# Reading a minibinder interface on a bacterial adenylate cyclase

The target was a protein from Gammaproteobacteria annotated as an adenylate cyclase, and the sequence used may represent a single domain.

Target sequence: MSEHFVGKYEVELKFQVSDIAQLHKQLVRHKAIAFAVDNHEKDSYLEANGGDLAAKRISMVLREMNPSGIRLWIVKGPGSERCEATNIEDIDKVQSMLSTLGYQPAFTLEKRRSIYFVGKFHVTVDNLAGLGDFAEIAIMTDDASVLDNLKAECRDLADRLGLLAEQQESRSYRQLLGF

The site ran from a helix bearing K25, V28 and R29, through the loop residue K31, into a strand made of A32, I33, A34 and F35. It also took in Y116 on another strand and the loop residues V37, D38, P67 and S68.

Starting 64-residue minibinder: MLTEDEEELIELIEFWIEQIMDALKAANEPGSGSPEARPRLKEIVEFYVGAILDYLKELRKKAQ

Structure prediction before any mutation:
């Protein structure tokens, strides 16, 4: 797993984007490394009977991306910055095992996503049908004591990429889509 | 004598070419043969080639 995705915590800022071409120009000028380009990303959100994960503010997701072949098991929460992910080889078997443990698919979220690295940060450029274009700047860490500093660094990178504070979106994609 | 801006442009073009070469090397490694992985390589290469072509166009405009 790439160093950019290692950690128990994720600092993430999301922005609405009106000028994708300008954002791409800024990414290339800042030496972005293209990790995955224009992938279809399908997230299956899982839930327990009675909504136990939602009640704890936890999201459990099985993600597949094509054509890159990336397959992830992701657990977000509890809390706004807890996030862990691991690669999985057999998404259908993991889903079957989680069903045995009492977790069922609740909804699916799909997007077009590109993933870039700019230094230690990852930057995603996303399109969601019905919502439009977004960018996310994120960094992961095991060290909870540095989260405020990393958030300030994410804002600094956003400024360099031309992502303005008025473009910032505080809602998650599941919230924006009403899930 | 190159200006500071011209030196930065050359460094960026060199970086983009290096990323193209790295992507091509990764595609030739054992175990990289998934049919879905090949379109991803093409799209990565096109991202960097596009950057090179755009900057060369800008350089030609400055020279006019």
């Amino acid at each position: 797993m790439s160093e950019h995705f290692v950690g128990k915590y994720e600092v993430e800022l999301k922005f609405q984007v009106s000028d994708i071409a300008q954002l791409h120009k800024q990414l290339v000028r800042h030496k972005a490394i293209a990790f995955a380009v224009d992938n279809h990303e399908k997230d299956s959100y899982l839930e327990a009977n009675g909504g136990d994960l939602a009640a704890k503010r936890i999201s459990m997701v099985l993600r597949e991306m094509n054509p890159s072949g990336i397959r992830l098991w992701i657990v977000k929460g509890p809390g706004s910055e807890r996030c862990e992910a691991t690669n999985i080889e057999d998404i259908d078997k993991v889903q079957s095992m989680l069903s045995t443990l009492g977790y069922q698919p609740a909804f699916t979220l799909e997007k077009r996503r590109s993933i870039y690295f700019v230094g230690k940060f990852h930057v995603t450029v996303d399109n969601l049908a019905g919502l439009g274009d977004f960018a996310e700047i994120a960094i992961m860490t095991d060290d909870a004591s540095v989260l405020d500093n990393l958030k300030a660094e994410c804002r600094d990178l956003a400024d360099r990429l031309g992502l303005l504070a008025e473009q910032q979106e505080s809602r998650s994609y599941r919230q924006l889509l009403g899930f | 004598m190159l200006t500071e801006d011209e030196e930065e442009l050359i460094e960026l073009i060199e970086f983009w070419i290096e990323q193209i070469m790295d992507a091509l090397k990764a595609a030739n490694e054992p175990g990289s043969g998934s049919p879905e992985a090949r379109p991803r390589l093409k799209e990565i290469v096109e991202f960097y080639v596009g950057a090179i072509l755009d900057y060369l166009k800008e350089l030609r405009k400055k020279a006019q």

From the binder's first helix, L12, F15 and W16 met the target between V28 and K31. The second helix spanned the site, with P39 and R40 near the target's P67 and S68, F47 and Y48 over its A34, and Y55 and E58 beside its R29.

All structures and all shifts in binding described here were computed, and none was checked by experiment. Each variant was built on the working design, the best so far, and compared with it. Swaps always refer to binder residues.

## Variant 1: Y48N

With Y48N, in the second helix, the binder was predicted to bind far worse. Tyrosine had rested on the target's A34 and hydrogen-bonded to the backbone of A32 and A34. The asparagine variant could not be placed reliably on the target, so its contacts were unknown. A short polar side chain may have suited this partly nonpolar strand surface poorly. The starting design was kept.

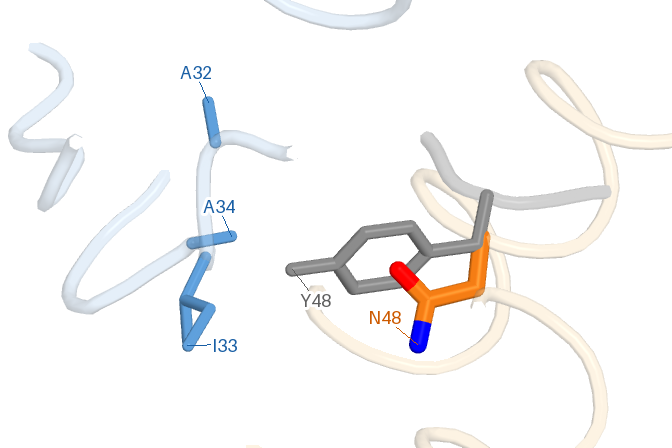
Y48N beside the target's A32, I33 and A34, with the old side chain gray, the new one orange and target residues blue. In every panel, a dashed line is a polar contact in that particular model; the discussion ignores those that don't recur across predictions.

## Variant 2: W16H

W16H, in the first helix, gave stronger predicted binding. Tryptophan had lain against the target's V28 and hydrogen-bonded to its backbone, whereas histidine kept only the packing. The binder's Y55 shifted its packing from the target's R29 to V28 and gained a hydrogen bond to the R29 backbone, while Y48 lost its bond to the target's A32. The smaller ring may have let the helices settle more comfortably around V28. W16H entered the working design.

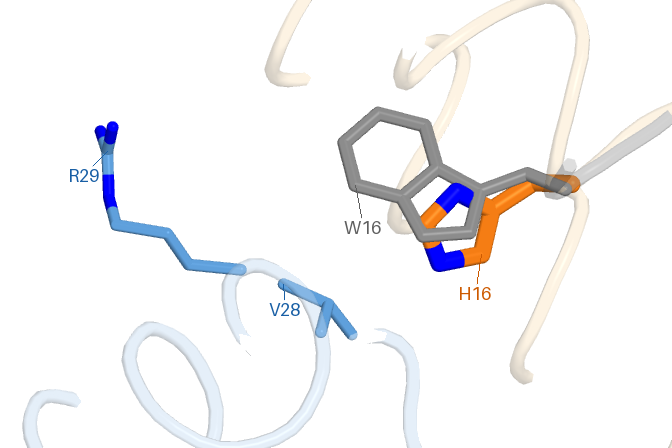
W16H with the target's V28 and R29.

## Variant 3: F15H

The predicted effect of F15H, in the first helix, was strongly negative. Phenylalanine had packed against the target's K31, and with histidine the model found no dependable arrangement of the complex. Lysine has a long hydrocarbon stem beneath its charged tip, which a nonpolar ring probably covered better than a smaller, polar one. F15 stayed.

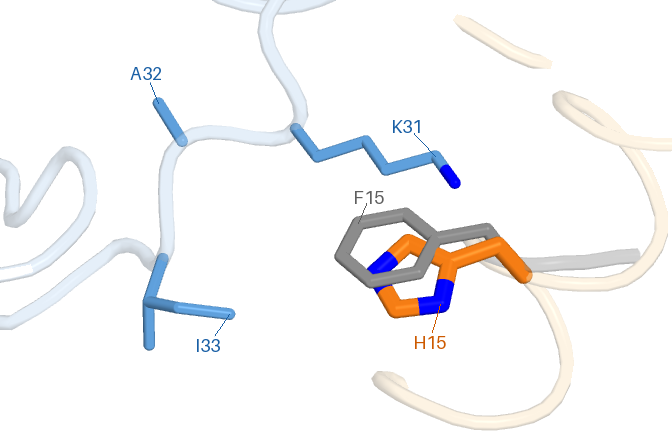
F15H, overlaid on the earlier design's pose, near the target's K31, A32 and I33.

## Variant 4: E43I

E43I, in the second helix, was predicted to be harmless but no improvement. Isoleucine touched the target's V37, as glutamate had. Elsewhere, the binder's E36 reached the target's G69, and Y55 regained its packing on the target's R29. Pairing isoleucine with valine looks attractive, but extra hydrophobicity here apparently added little. The swap was not retained.

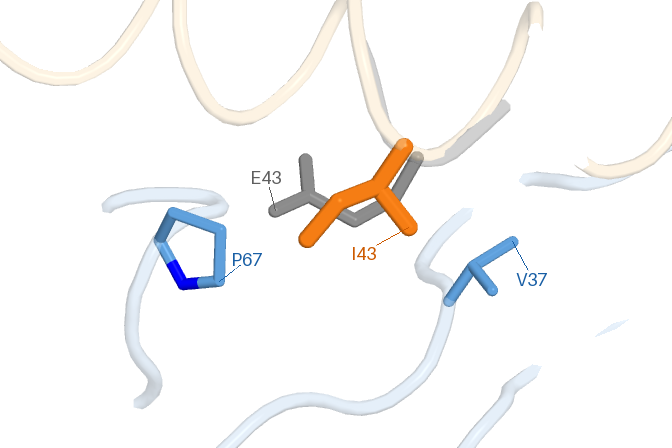
E43I with the target's V37 and P67.

## Variant 5: F15Q

F15Q left the binder much less likely to bind, by the model. Where phenylalanine had leaned on the target's K31, glutamine yielded no trustworthy structure to inspect. Its flexible, polar side chain presumably could not replace the flat nonpolar face of the ring. The working design was unchanged.

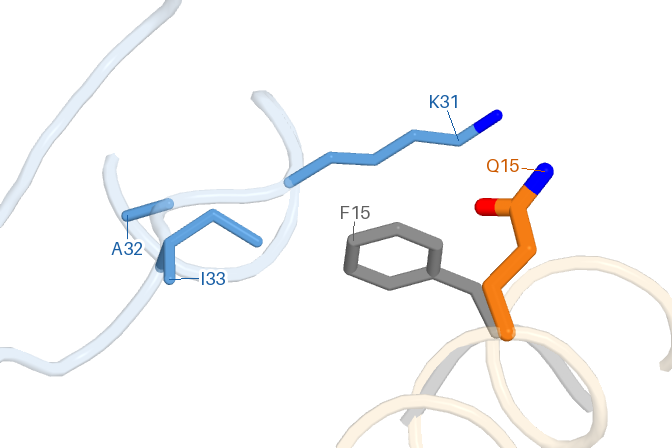
F15Q, superimposed on the earlier design's pose, with the target's K31, A32 and I33.

## Variant 6: Y55L

Predicted binding was much stronger with Y55L, late in the second helix. Tyrosine had packed on the target's V28 and hydrogen-bonded to the backbone of R29. Leucine kept only the V28 contact, and the binder's F47 also drew away from that valine.

The gain therefore came despite lost contacts. A plausible reading is that compact, nonpolar leucine fitted the target helix more easily than a long aromatic side chain with a hydroxyl to accommodate. Y55L joined W16H in the working design.

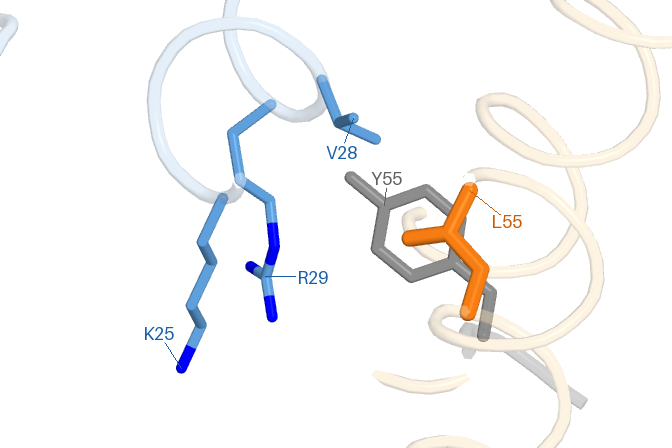
Y55L beside the target's K25, V28 and R29.

## Variant 7: F15H

F15H, now tested alongside L55, was predicted to bind worse than the working design. This time the complex could be modelled, and histidine both packed on the target's K31 and hydrogen-bonded to its backbone. The penalty was milder than in variant 3, perhaps because L55 steadied the interface. Even so, the added bond apparently did not make up for losing phenylalanine's nonpolar surface, and F15 was kept.

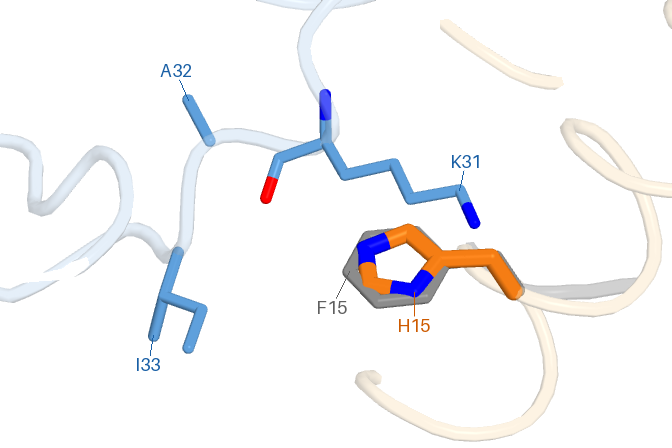
F15H with the target's K31, A32 and I33.

## Variant 8: H16E, R40F and E43W

Together, H16E in the first helix and R40F and E43W in the second weakened predicted binding. Glutamate only grazed the target's V28, which histidine had packed against. Arginine had touched the target's S68 and hydrogen-bonded to the F35 backbone, while phenylalanine lost that bond and lay against A36, P67 and S68. Tryptophan extended the contact at position 43 from the target's V37 to D38, but the binder's I44 came off the target's A34.

The large rings may have propped the helix away from the strand, or a charge may have been unwelcome beside V28. No single swap could be blamed, and none was carried forward.

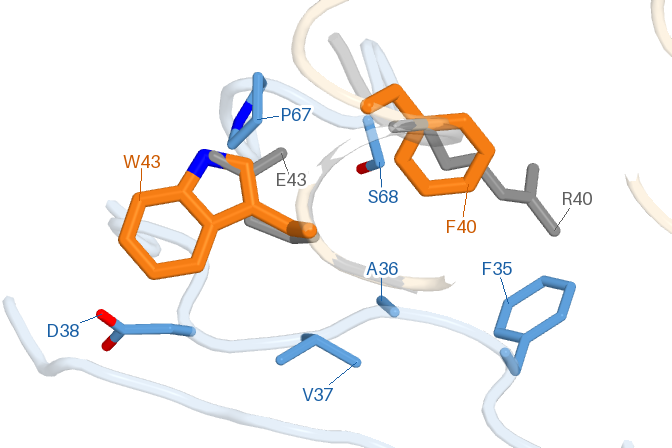
R40F and E43W among the target's F35, A36, V37, D38, P67 and S68.

## Variant 9: P39M, L55Y and E58V

The second-helix combination of P39M, L55Y and E58V was predicted to be very harmful. Methionine touched the target's P67, as proline had. Tyrosine kept leucine's V28 contact and restored the hydrogen bond to the target's R29 backbone, and the binder's F47 returned to V28. Valine lost glutamate's salt bridge to R29 and made no lasting contact.

Undoing the swap from variant 6 was a likely cause, although the missing salt bridge or the methionine could have contributed. All three were set aside.

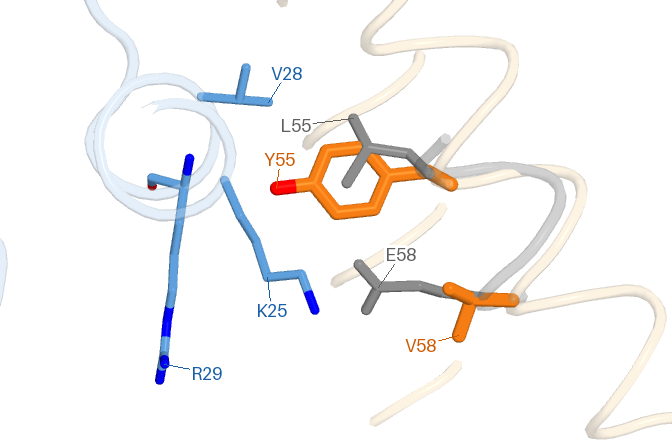
L55Y and E58V with the target's K25, V28 and R29.

## Variant 10: F15M

With F15M, predicted binding fell sharply. Phenylalanine's packing on the target's K31 gave way to a complex too uncertain to interpret. Methionine is nonpolar, so hydrophobicity alone seemed insufficient here. Taken with histidine and glutamine, it suggested a need for a side chain that was both nonpolar and ring-shaped. F15 remained.

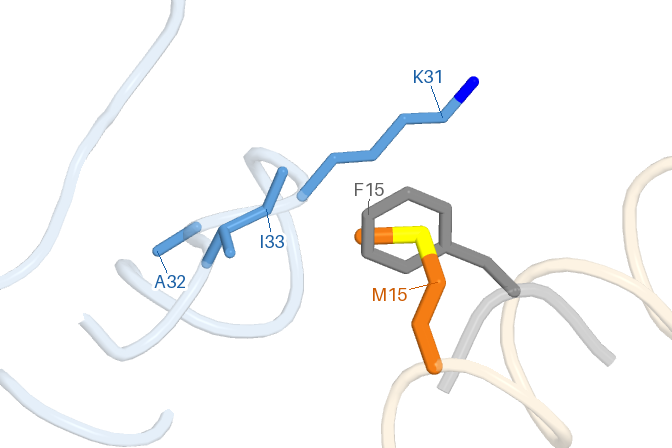
F15M near the target's K31, A32 and I33.

## Variant 11: E11D

The predicted effect of E11D, in the first helix, was neutral. Glutamate had formed a salt bridge with the target's K31, and the shorter aspartate made no persistent contact. Exposed charge pairs compete with water, which may explain why this one was dispensable. The working design kept E11.

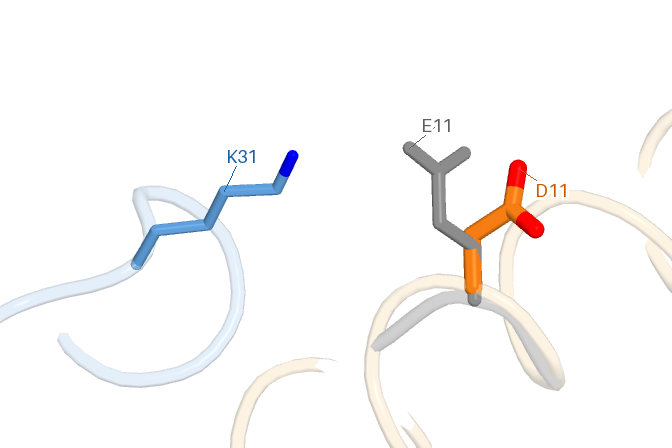
E11D and the target's K31.

## Variant 12: Y48V

Y48V left the binder about as likely to bind as before, by the model. Tyrosine had packed on the target's A34 and bonded to its backbone, whereas valine had no stable contact, and the binder's F47 also left A34. The first helix appeared to compensate: H16 gained a hydrogen bond to the target's V28 backbone and packed on K31, while Q19 bonded to the target's A32 backbone.

Tyrosine was thus not indispensable. The contrast with Y48N could reflect valine's nonpolar character or the intervening swaps at 16 and 55. Y48 was retained.

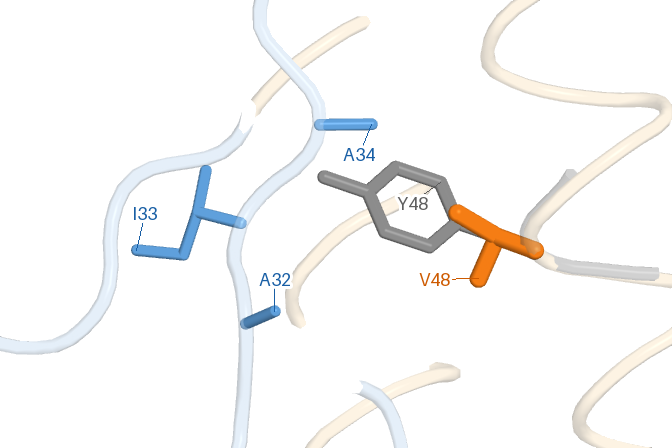
Y48V beside the target's A32, I33 and A34.

## Variant 13: F47Y

F47Y, in the second helix, was predicted to bind much worse. Phenylalanine had nestled against the target's A34, V37 and Y116, and the tyrosine variant had no reliable placement. Since the swap added only a hydroxyl, the ring tip probably sat in a snug, nonpolar space with no room or partner for a polar group. F47 stayed.

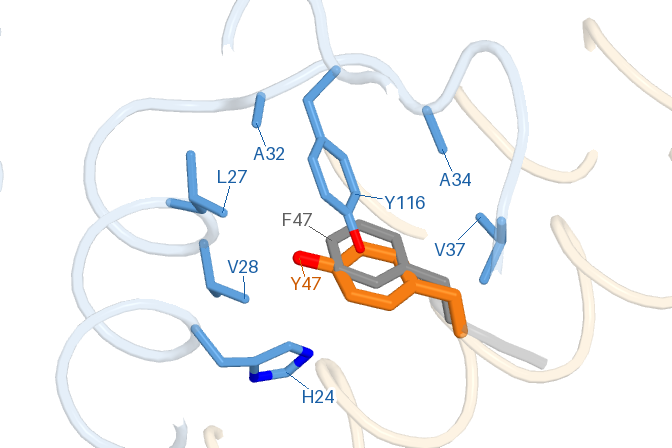
F47Y, laid over the earlier design's pose, among the target's H24, L27, V28, A32, A34, V37 and Y116.

## Variant 14: L53S

Predicted binding was essentially unchanged by L53S. Neither leucine nor serine at this second-helix position made steady contact with the target, consistent with a residue lying outside the interface. The swap was not adopted.

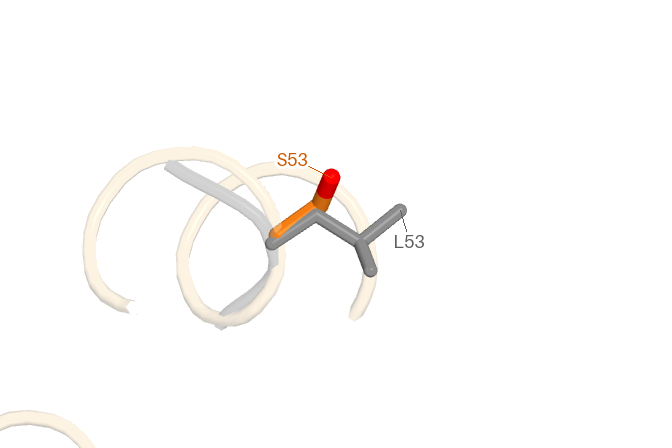
L53S, with no target residue near enough to be drawn.

## Variant 15: D54R

D54R, in the second helix, had a negative predicted effect. Aspartate had made no regular contact, and arginine merely brushed the target's H24 and V28, while the binder's E58 gained a salt bridge to the target's K25. These contacts did not explain the loss, though a positive charge may have been unfavorable near a helix already carrying K25 and R29. D54 was kept.

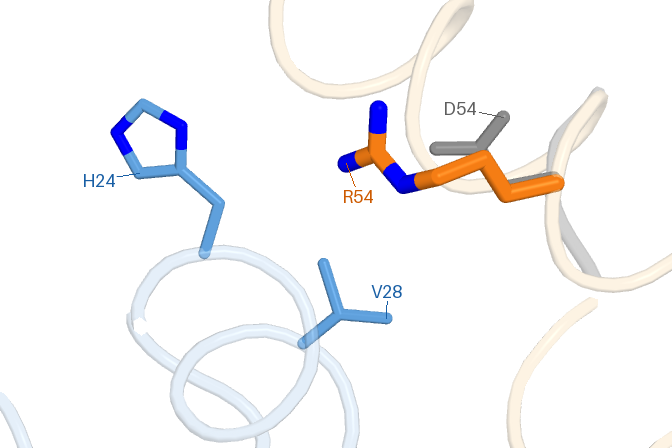
D54R near the target's H24 and V28.

## Variant 16: P39I, R40S and E43N

With P39I, R40S and E43N, early in the second helix, the binder was predicted to bind better. Isoleucine preserved proline's contact with the target's P67. Serine gave up arginine's contact with the target's S68 and its bond to the F35 backbone, touching P67 instead. Asparagine stayed against the target's V37 and added a hydrogen bond to its backbone, and the binder's I44 now reached V37 too.

Shorter side chains at 40 and 43 may have let the helix approach the loops more closely, but the credit belonged to the set. All three entered the working design.

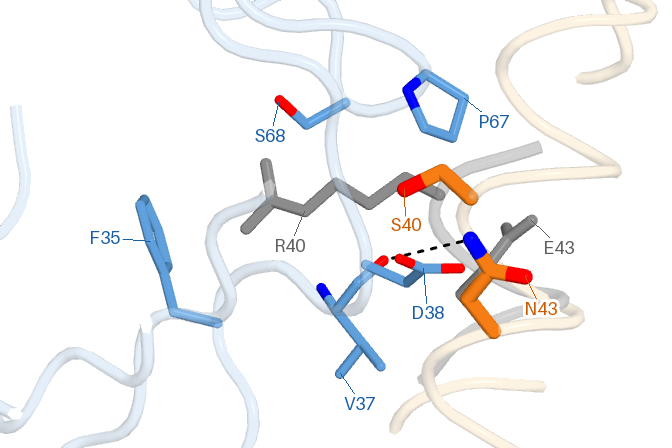
R40S and E43N with the target's F35, V37, D38, P67 and S68.

## The final design

Variant 16 was the best overall, carrying W16H, P39I, R40S, E43N and Y55L. Its interface was modelled with confidence, and its predicted binding was far stronger than at the start.

Final sequence: MLTEDEEELIELIEFHIEQIMDALKAANEPGSGSPEARISLKNIVEFYVGAILDLLKELRKKAQ

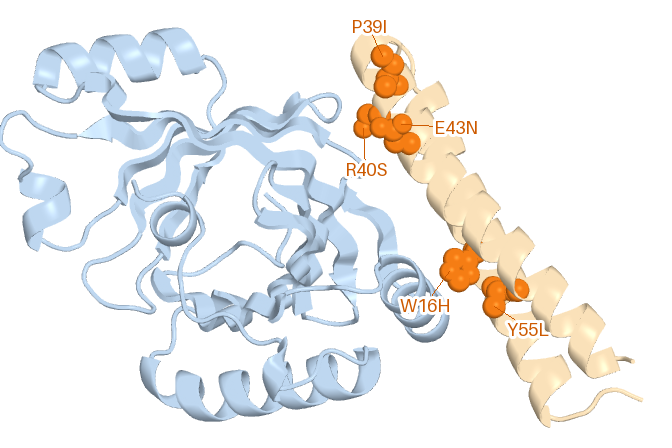
The whole final complex, with the target pale blue, the binder pale orange and the side chains that differ from the start as orange spheres.

## What this target wants from a binder

The predictions favored two phenylalanines on the binder: F15 against the target's K31 and I33, and F47 against its V28, A34 and Y116. Around the target's V28 they preferred moderate bulk, with histidine over tryptophan at binder position 16 and leucine over tyrosine at 55, alongside A51. The binder's L12, Q19, I44 and Y48 completed the cover of the target's helix and strand, although position 48 tolerated valine in a later design. At the target's V37 and P67, the favored set was nonpolar I39, small S40 and an N43 able to bond to backbone.

The predictions argued against histidine, glutamine or methionine at binder position 15, tyrosine at 47, arginine at 54 and, in the starting design, asparagine at 48. Large aromatics at 40 and 43 were suspect, but were tested only in combination. Overall, well-fitted nonpolar packing appeared to matter more than accumulating hydrogen bonds or salt bridges.